User: Which surface of SsrA-binding protein does this nanobody cover?

Target: MSKVIVKNKFAKSDYEIASTYICGISLLGWEVKSIRAGNVKLTNAFCSISNKNELWLNNANVSQYMLVKCEPYRSRKLLMHKKEILRLKNELDRNALTLIPLSIFWSKNKIKVEIASVKHLKKYDKRQKIKKEEQNKIIKKIIY

Starting nanobody: EVQLVESGGGLVQAGGSLRLSCVASGITIKNNLLAWYRQPPGNERDWVATIWKKQLYYADSVKGRFTVSRDNAKNTLYLQMNSLEPEDTATYYCWDQESKIWGQGTLVTVSS

Computed backbone of the complex, before any changes:
Amino acid sequence: MSKVIVKNKFAKSDYEIASTYICGISLLGWEVKSIRAGNVKLTNAFCSISNKNELWLNNANVSQYMLVKCEPYRSRKLLMHKKEILRLKNELDRNALTLIPLSIFWSKNKIKVEIASVKHLKKYDKRQKIKKEEQNKIIKKIIY
Amino acid sequence: EVQLVESGGGLVQAGGSLRLSCVASGITIKNNLLAWYRQPPGNERDWVATIWKKQLYYADSVKGRFTVSRDNAKNTLYLQMNSLEPEDTATYYCWDQESKIWGQGTLVTVSS
């Protein structure tokens, strides 16, 4: 049974999701304790693929669990088969997609990260959607 | 040897603009994930902006005011800072993910 620890609150409002993936994550001991306590935020977090074809979670804030000096925004390696990372890299390059975390969750006593390849909803696209919705409301009022 | 050297900091009035530069040596920065951080006086280092390939990421506090960019021919990372506020006062650092090297920092002071 899986249990969600944190969600990326703005993912659905800012992005159109293309594909999703489940990854492991390489953590320091204090980070595991902090994440178990819910001391983690995904605001402005994003993922990248390094020149060495490694998958990284960037700007996820894992706050200090105890009095240990720490690096809350340390980049953390995501664990996925190399073949899948290469396919993902090609998808991002071909389709001009962005890679973001959607959630961090427990699965069978292991911490996992759900990530997504996404297309950023542009300001113009959002405005056109809002205009259409407002026009539809006005039309309904006129008719009835 | 990988080095990152920031420049362009200084004193500016609120509402003003500055452009920071970070010159890299010992690596080619093309396609690297590069970031700007800042450390306000007496506070912890905070993330500001990141560039990876053509993707740009910004902290909420600087969105719409700051622009990160890269000139691959000059091997240089830039931070264009507009509409500066006193709260932007900090030492600004650049960072390269591949090498894990930090620059030495450049001080930006925004007076009211």
């Amino acid at each position: 049974m899986s249990k969600v620890i944190v969600k990326n609150k703005f993912a659905k409002s800012d992005y159109e999701i293309a594909s999703t993936y489940i990854c492991g994550i390489s953590l320091l001991g204090w980070e595991v304790k902090s994440i178990r306590a819910g001391n983690v935020k995904l605001t402005n977090a994003f993922c990248s693929i390094s020149n060495k074809n490694e998958l990284w979670l960037n700007n996820a804030n894992v706050s200090q669990y105890m009095l240990v000096k720490c690096e809350p925004y340390r980049s953390r390696k995501l664990l996925m088969h190399k073949k899948e990372i290469l396919r993902l890299k090609n998808e991002l390059d071909r389709n001009a997609l962005t890679l973001i975390p959607l959630s961090i969750f427990w699965s069978k006593n292991k911490i996992k990260v759900e990530i997504a390849s996404v297309k950023h909803l542009k300001k113009y696209d959002k405005r056109q959607k809002i205009k259409k919705e407002e026009q539809n409301k006005i039309i309904k009022k006129i008719i009835y | 040897e990988v080095q990152l050297v920031e420049s362009g900091g200084g004193l500016v009035q609120a509402g003003g603009s500055l452009r920071l530069s970070c010159v890299a040596s010992g690596i080619t920065i093309k396609n690297n994930l590069l970031a700007w951080y800042r450390q306000p006086p007496g506070n912890e280092r905070d993330w500001v902006a990141t560039i990876w390939k053509k993707q740009l990421y910004y902290a909420d506090s600087v969105k719409g005011r700051f622009t990160v960019s890269r000139d691959n021919a000059k091997n240089t990372l830039y931070l264009q800072m507009n509409s500066l506020e006193p709260e932007d006062t900090a030492t600004y650092y650049c960072w390269d993910q591949e090498s894990k090297i930090w620059g030495q920092g450049t001080l930006v002071t925004v007076s009211s």

Reply: It covers a patch of beta strands, the adjoining loops and part of a helix. The structures and binding outcomes here are all model predictions, and experiments might show otherwise. Residues are numbered sequentially along each chain, not by an antibody scheme. Each step is compared with the parent, the best design so far.

User: How does Q55→S in the binder's CDR2 change binding?

Reply: It leaves predicted binding about as is. Glutamine only grazes target L97 and T98, and serine does the same, so shortening the side chain seems to cost little. The starting design stays the parent.

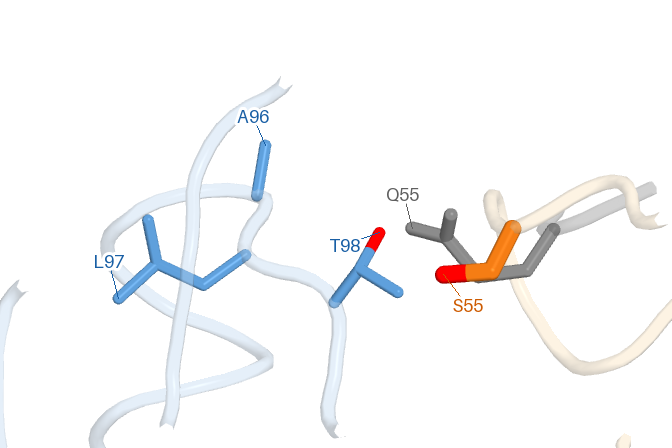
Q55→S near target A96, L97 and T98, with the old side chain gray, the new one orange and target residues blue. Each close-up shows one of several predicted models, with close polar atoms joined by dashes; the text follows the consensus of the predictions, so the two can differ.

User: Would a variant with N32→A, L33→V and E98→D beat the parent?

Reply: Probably not; they are predicted to be even. In CDR1, A32 gives up a hydrogen bond to target N51, and position 33 stays marginal. In CDR3, D98 keeps the bond to the backbone of target N51 and adds one to target S50. With new contacts elsewhere, gains may offset the loss. None of the swaps is kept.

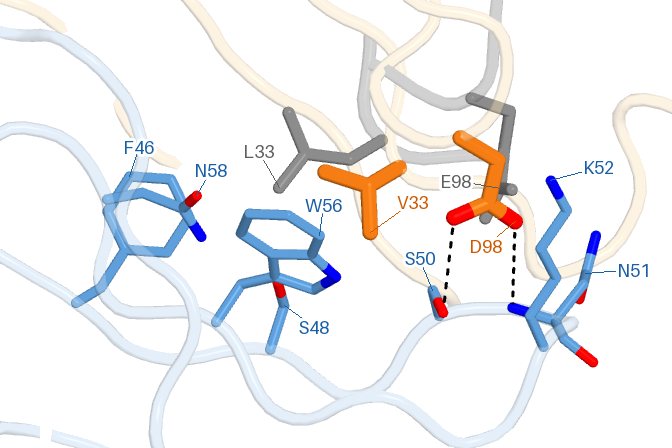
E98→D and L33→V beside target F46, S48, S50, N51 and K52.

User: Does K30→V make this a weaker binder?

Reply: Not weaker, just about equivalent in the prediction. This CDR1 lysine merely brushes target N51, and valine makes no lasting contact, so little seems at stake. The parent stands.

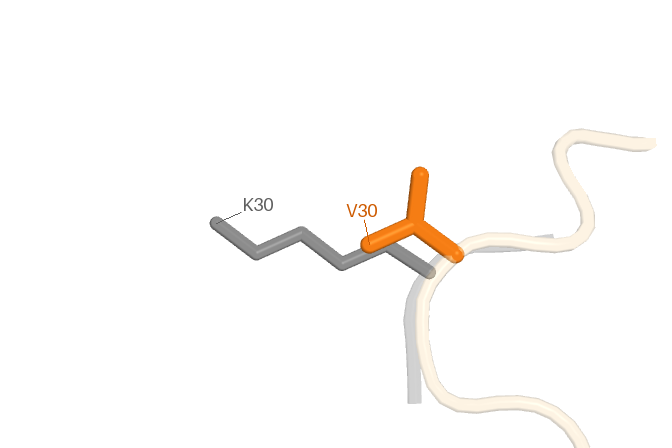
K30→V, with no target residue close enough to be drawn.

User: Does Q55→N favour or disfavour binding?

Reply: It is predicted to do neither. Asparagine turns a glancing contact into a hydrogen bond with target T98. An exposed bond may do little more than replace one with water. The swap is dropped.

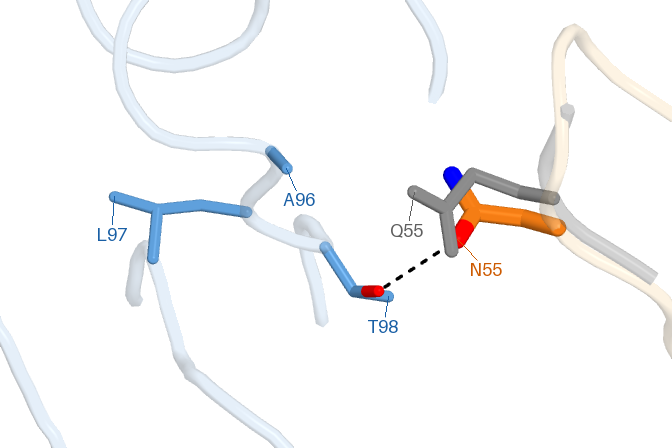
Q55→N beside target A96, L97 and T98.

User: With T50→F, would the binder lose grip?

Reply: No, its modelled grip tightens. Threonine at this CDR2 position rests against target F46; phenylalanine keeps that contact and also reaches target N59, plausibly covering more surface. Elsewhere, binder L33 gains packing against target N58, while binder Y57 loses its packing against target T98. This variant becomes the parent.

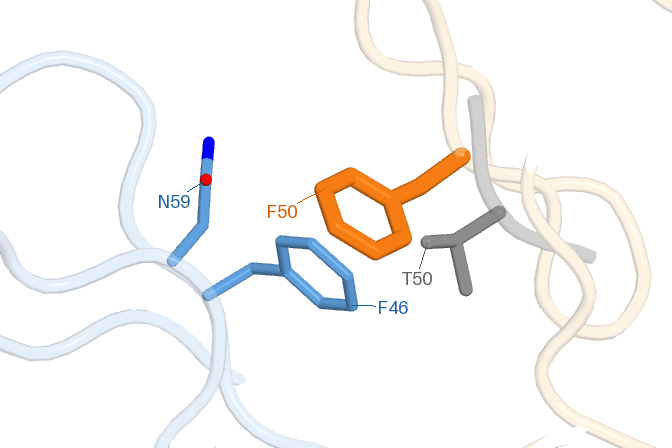
T50→F beside target F46 and N59.

User: What do Q55→T, Y57→L and Y58→R together do to binding?

Reply: They erode predicted binding. Binder T55 keeps the parent's packing against target T98 and bonds to the backbone of target L97. Binder L57 still meets target F46, while R58 loses a faint contact with target N44. Leucine may suit F46 less than a ring does, but the contacts single out no cause. The parent stays.

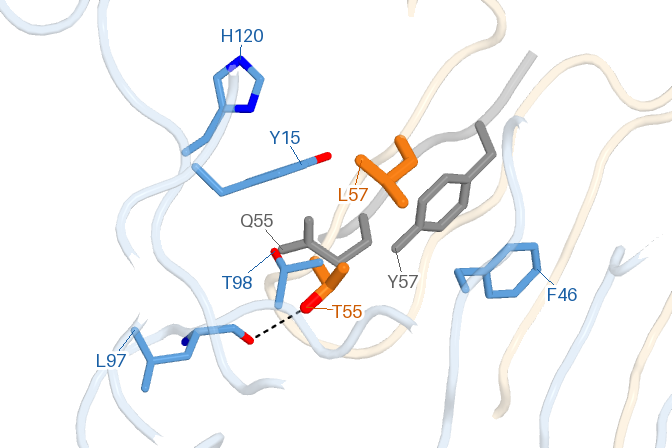
Y57→L and Q55→T near target Y15, F46, L97 and T98.

User: If Y57→K and E98→Y were built in, would that outdo the parent?

Reply: Probably not; it is predicted to fall far short. In the parent, Y57 lies against target F46 and E98 against target N51, but the variant cannot be placed reliably. A charge beside the nonpolar F46 ring could be costly, as could extra bulk near N51. Both swaps are discarded.

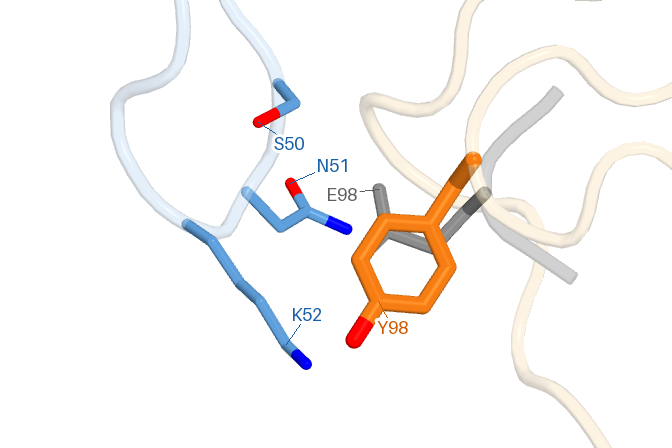
E98→Y beside target S50, N51 and K52.

User: Is the binder weaker with Q55→S, Y57→F and Q97→Y?

Reply: Not weaker; far stronger, in fact, by prediction. The pose shifts. Binder S55 hydrogen-bonds to target T98, where glutamine only packed, and F57, lacking tyrosine's hydroxyl, lies against target T98 as well as F46. Binder Y97 gives up hydrogen bonds to target N58 and S75 and only skims them.

Binder W52 and K53 also gain packing against the target helix, at L92 and D93 respectively. A better overall seating may explain the gain, though no one swap can take the credit. All three enter the parent.

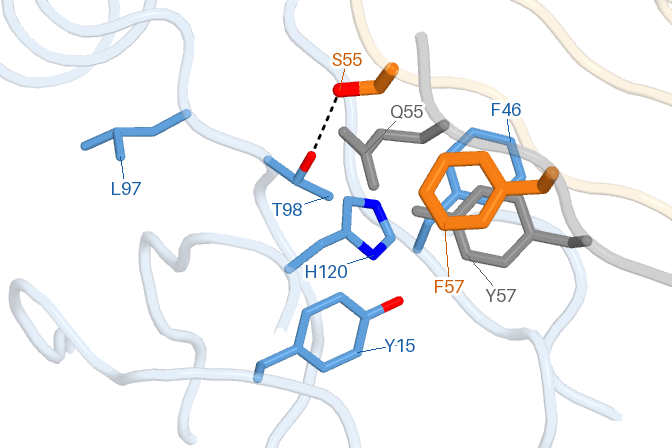
Y57→F and Q55→S near target Y15, F46, L97 and T98.

User: Do W52→F and E98→D work for or against binding?

Reply: They strongly disfavour it in the model, leaving no dependable pose. The parent's W52 spans target S48, I49 and L92, and its E98 meets target S50 and N51. Both replacements are smaller and may no longer reach, though their effects cannot be separated. Neither is kept.

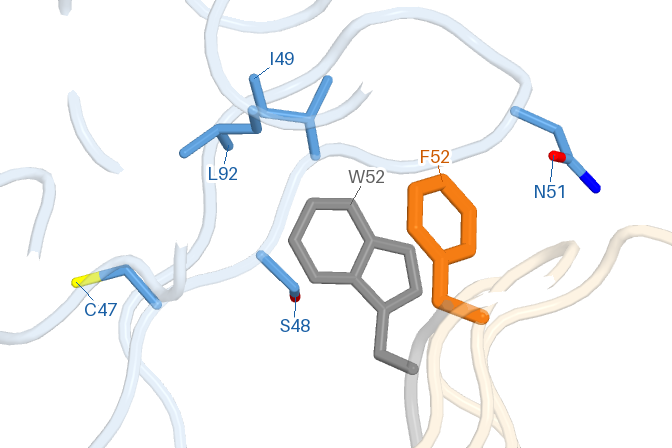
W52→F beside target S48, I49 and L92.

User: Would L33→F with F50→D loosen the grip?

Reply: Yes, the predicted grip loosens greatly, and the binder's placement becomes uncertain. Both original residues press on target F46. Burying aspartate against that ring is probably unfavourable, and a bulkier residue 33 might crowd it. The parent is unchanged.

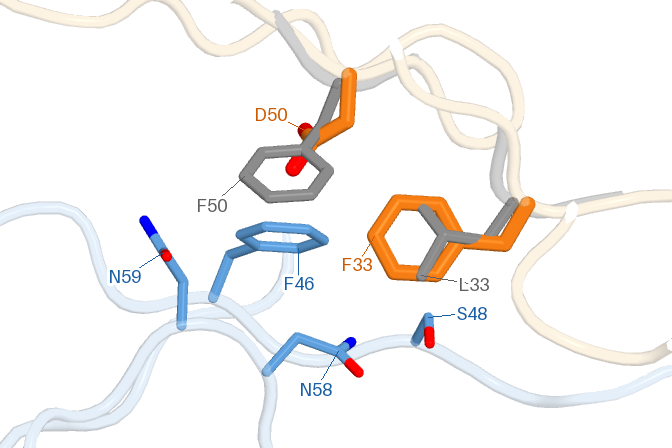
L33→F and F50→D, laid onto the parent's pose, near target F46, S48, N58 and N59.

User: How does binding respond to N31→K, K54→R and E98→D?

Reply: It erodes sharply in the prediction. Binder position 31 still only brushes target N51, and R54 gains a bond to the backbone of target D93. Binder D98 bonds to target N51 but loses glutamate's backbone bond and its packing on target S50 and N51. That loss may matter, although E98→D was tolerated in an earlier combination, so the cause is unsettled. All three are dropped.

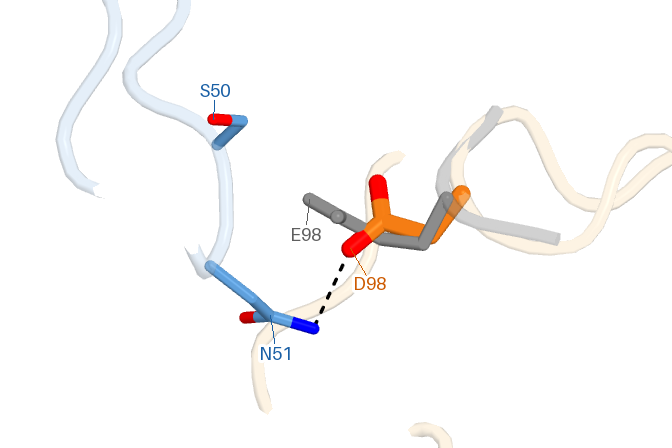
E98→D beside target S50 and N51.

User: Would a K53→R variant bind better than the parent?

Reply: Probably not; they are expected to be even. Either side chain forms a salt bridge with target D93. Arginine also lies against target K89, where repulsion between like charges may cancel any benefit. Lysine stays.

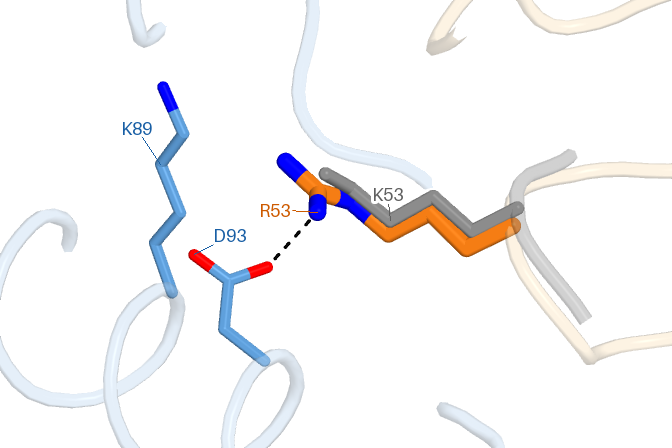
K53→R beside target K89 and D93.

User: Does pairing K30→S with K53→R weaken the binder?

Reply: No, predicted binding is about equivalent. Arginine again bridges to target D93 close to target K89, and binder position 30 has no stable contact before or after, so it appears indifferent to the swap. The parent holds.

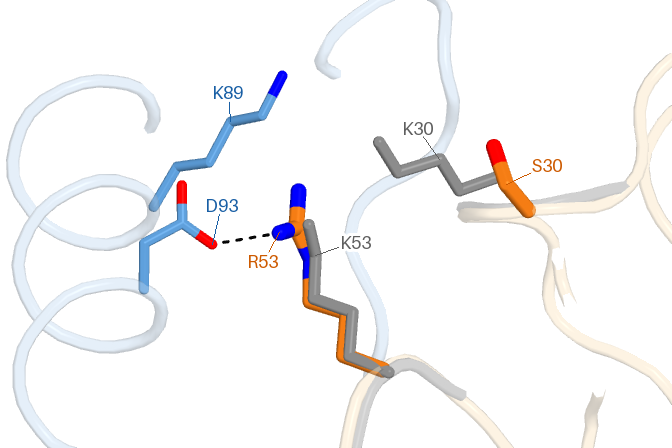
K53→R and K30→S, with target K89 and D93.

User: Do L33→V, Y58→R and A59→S favour binding or disfavour it?

Reply: They disfavour it heavily, as modelled. Binder V33 still meets target F46, while a light touch on target N44 passes from binder position 58 to 59. Binder F50 loses target N59, and E98 loses its bond to the backbone of target N51. Yet binder F57 and Y97 gain packing, so the contacts do not readily explain so large a drop. Nothing is carried forward.

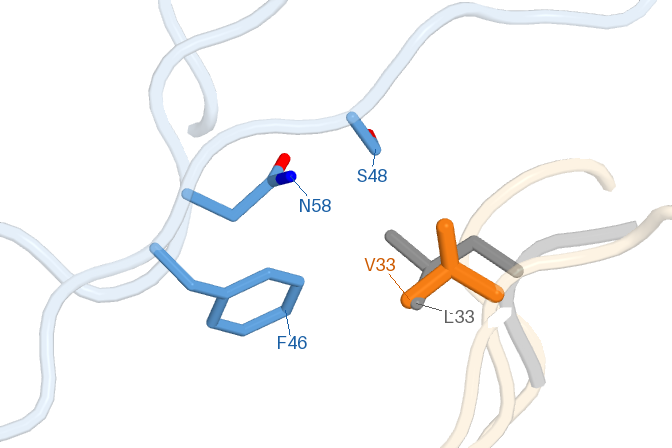
L33→V beside target F46, S48 and N58.

User: If K30→S and F50→S were made, would the binder lose grip?

Reply: No, its grip is predicted to tighten. Binder position 30 remains out of contact. Binder S50 still touches target F46 but no longer N59, and framework W47 gains packing against F46. Since K30→S looked neutral earlier, F50→S is the likelier cause. Phenylalanine may have improved on threonine through reach, whereas serine may help by leaving room for W47. Both swaps join the parent.

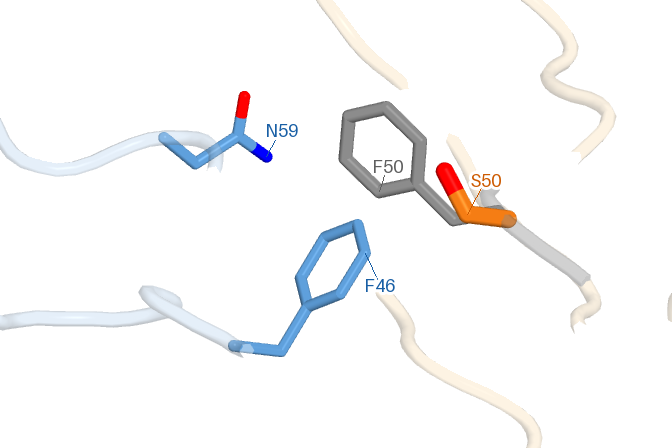
F50→S beside target F46 and N59.

User: What is the effect of K53→F with Y58→D?

Reply: Predicted binding erodes severely, and no reliable pose emerges. Phenylalanine cannot replace lysine's salt bridge to target D93, whereas binder Y58 only grazed target N44. The lost charge pair is a plausible cause, but the new aspartate may contribute. Both are dropped.

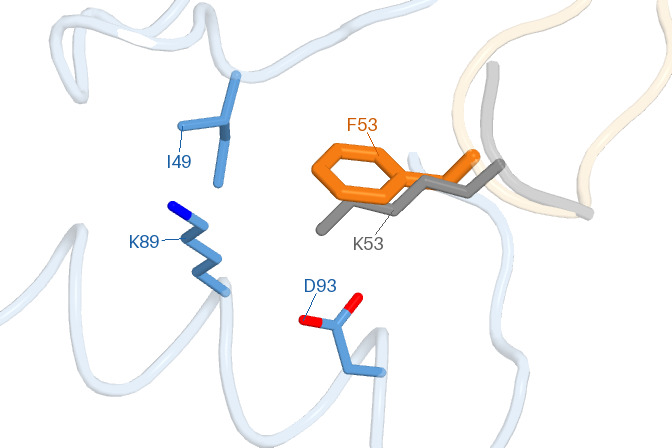
K53→F, laid onto the parent's pose, near target I49, K89 and D93.

User: Assuming W52→E were built, would it beat the parent?

Reply: Probably not; its computed binding falls far short, with no convincing placement on the target. Tryptophan's broad ring links target S48 and I49 on a strand to L92 on the helix. A smaller, charged glutamate presumably cannot cover that largely nonpolar patch. W52 stays.

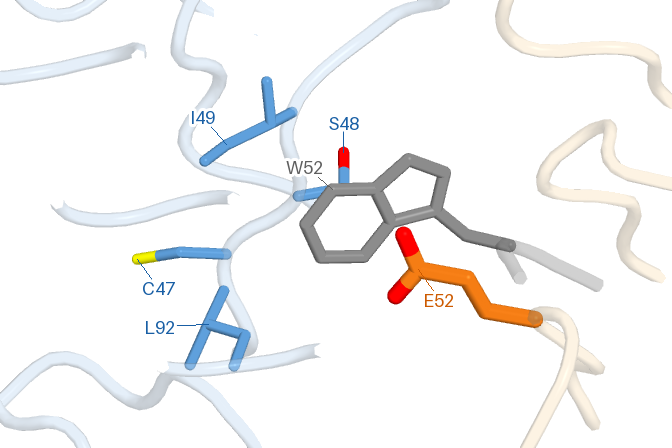
W52→E beside target C47, S48, I49 and L92.

User: Do K54→L and Y58→F make a weaker binder?

Reply: Not weaker, just comparable in the model. Before and after, binder position 54 skims target A96 and position 58 skims target N44, suggesting that both lie at the rim. The parent is retained.

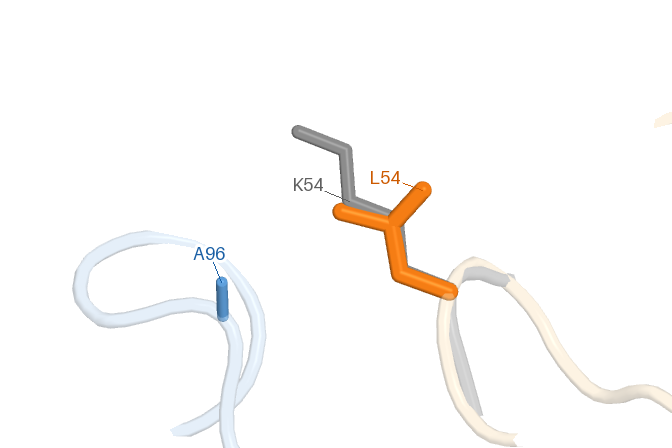
K54→L beside target A96.

User: Which design comes out best overall?

Reply: The one carrying K30→S, T50→S, Q55→S, Y57→F and Q97→Y relative to the start. It is predicted to bind far better than the starting nanobody, and its interface is modelled with confidence.

Final nanobody: EVQLVESGGGLVQAGGSLRLSCVASGITISNNLLAWYRQPPGNERDWVASIWKKSLFYADSVKGRFTVSRDNAKNTLYLQMNSLEPEDTATYYCWDYESKIWGQGTLVTVSS

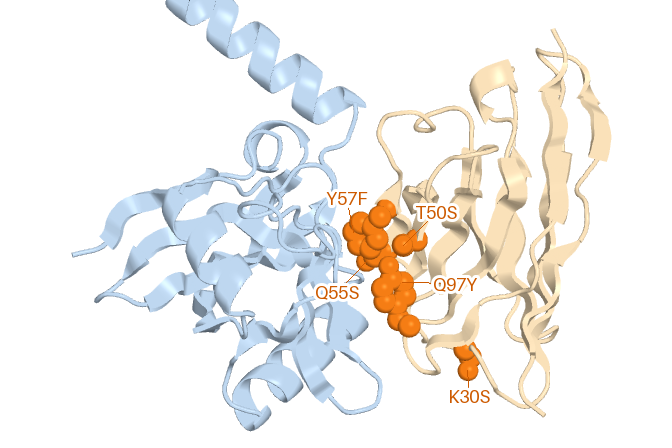
The whole final complex, with the target pale blue, the binder pale orange and side chains that differ from the start as orange spheres.

User: What does this target want from a binder?

Reply: The predictions favour an uncharged cover over target F46, supplied by binder L33, W47, S50 and F57. At binder position 50, phenylalanine improves on threonine, and the design with serine does better still. They also favour tryptophan at 52, spanning strand and helix, and a positive side chain at 53, either lysine or arginine, opposite target D93.

Polar contacts surround that core: binder N32 and E98 hydrogen-bond to target N51, and binder S55 to target T98. The benefit of S55, F57 and Y97 is seen only as a set. Binder position 30 tolerates varied side chains, and leucine at 54 with phenylalanine at 58 is neutral.

The clearest thing to avoid is replacing W52 with an acid. Designs that shrink that ring, put a charge against target F46, remove the positive charge at binder 53 or place a charge at binder 58 also fare poorly in the predictions, though each of those changes comes with other swaps.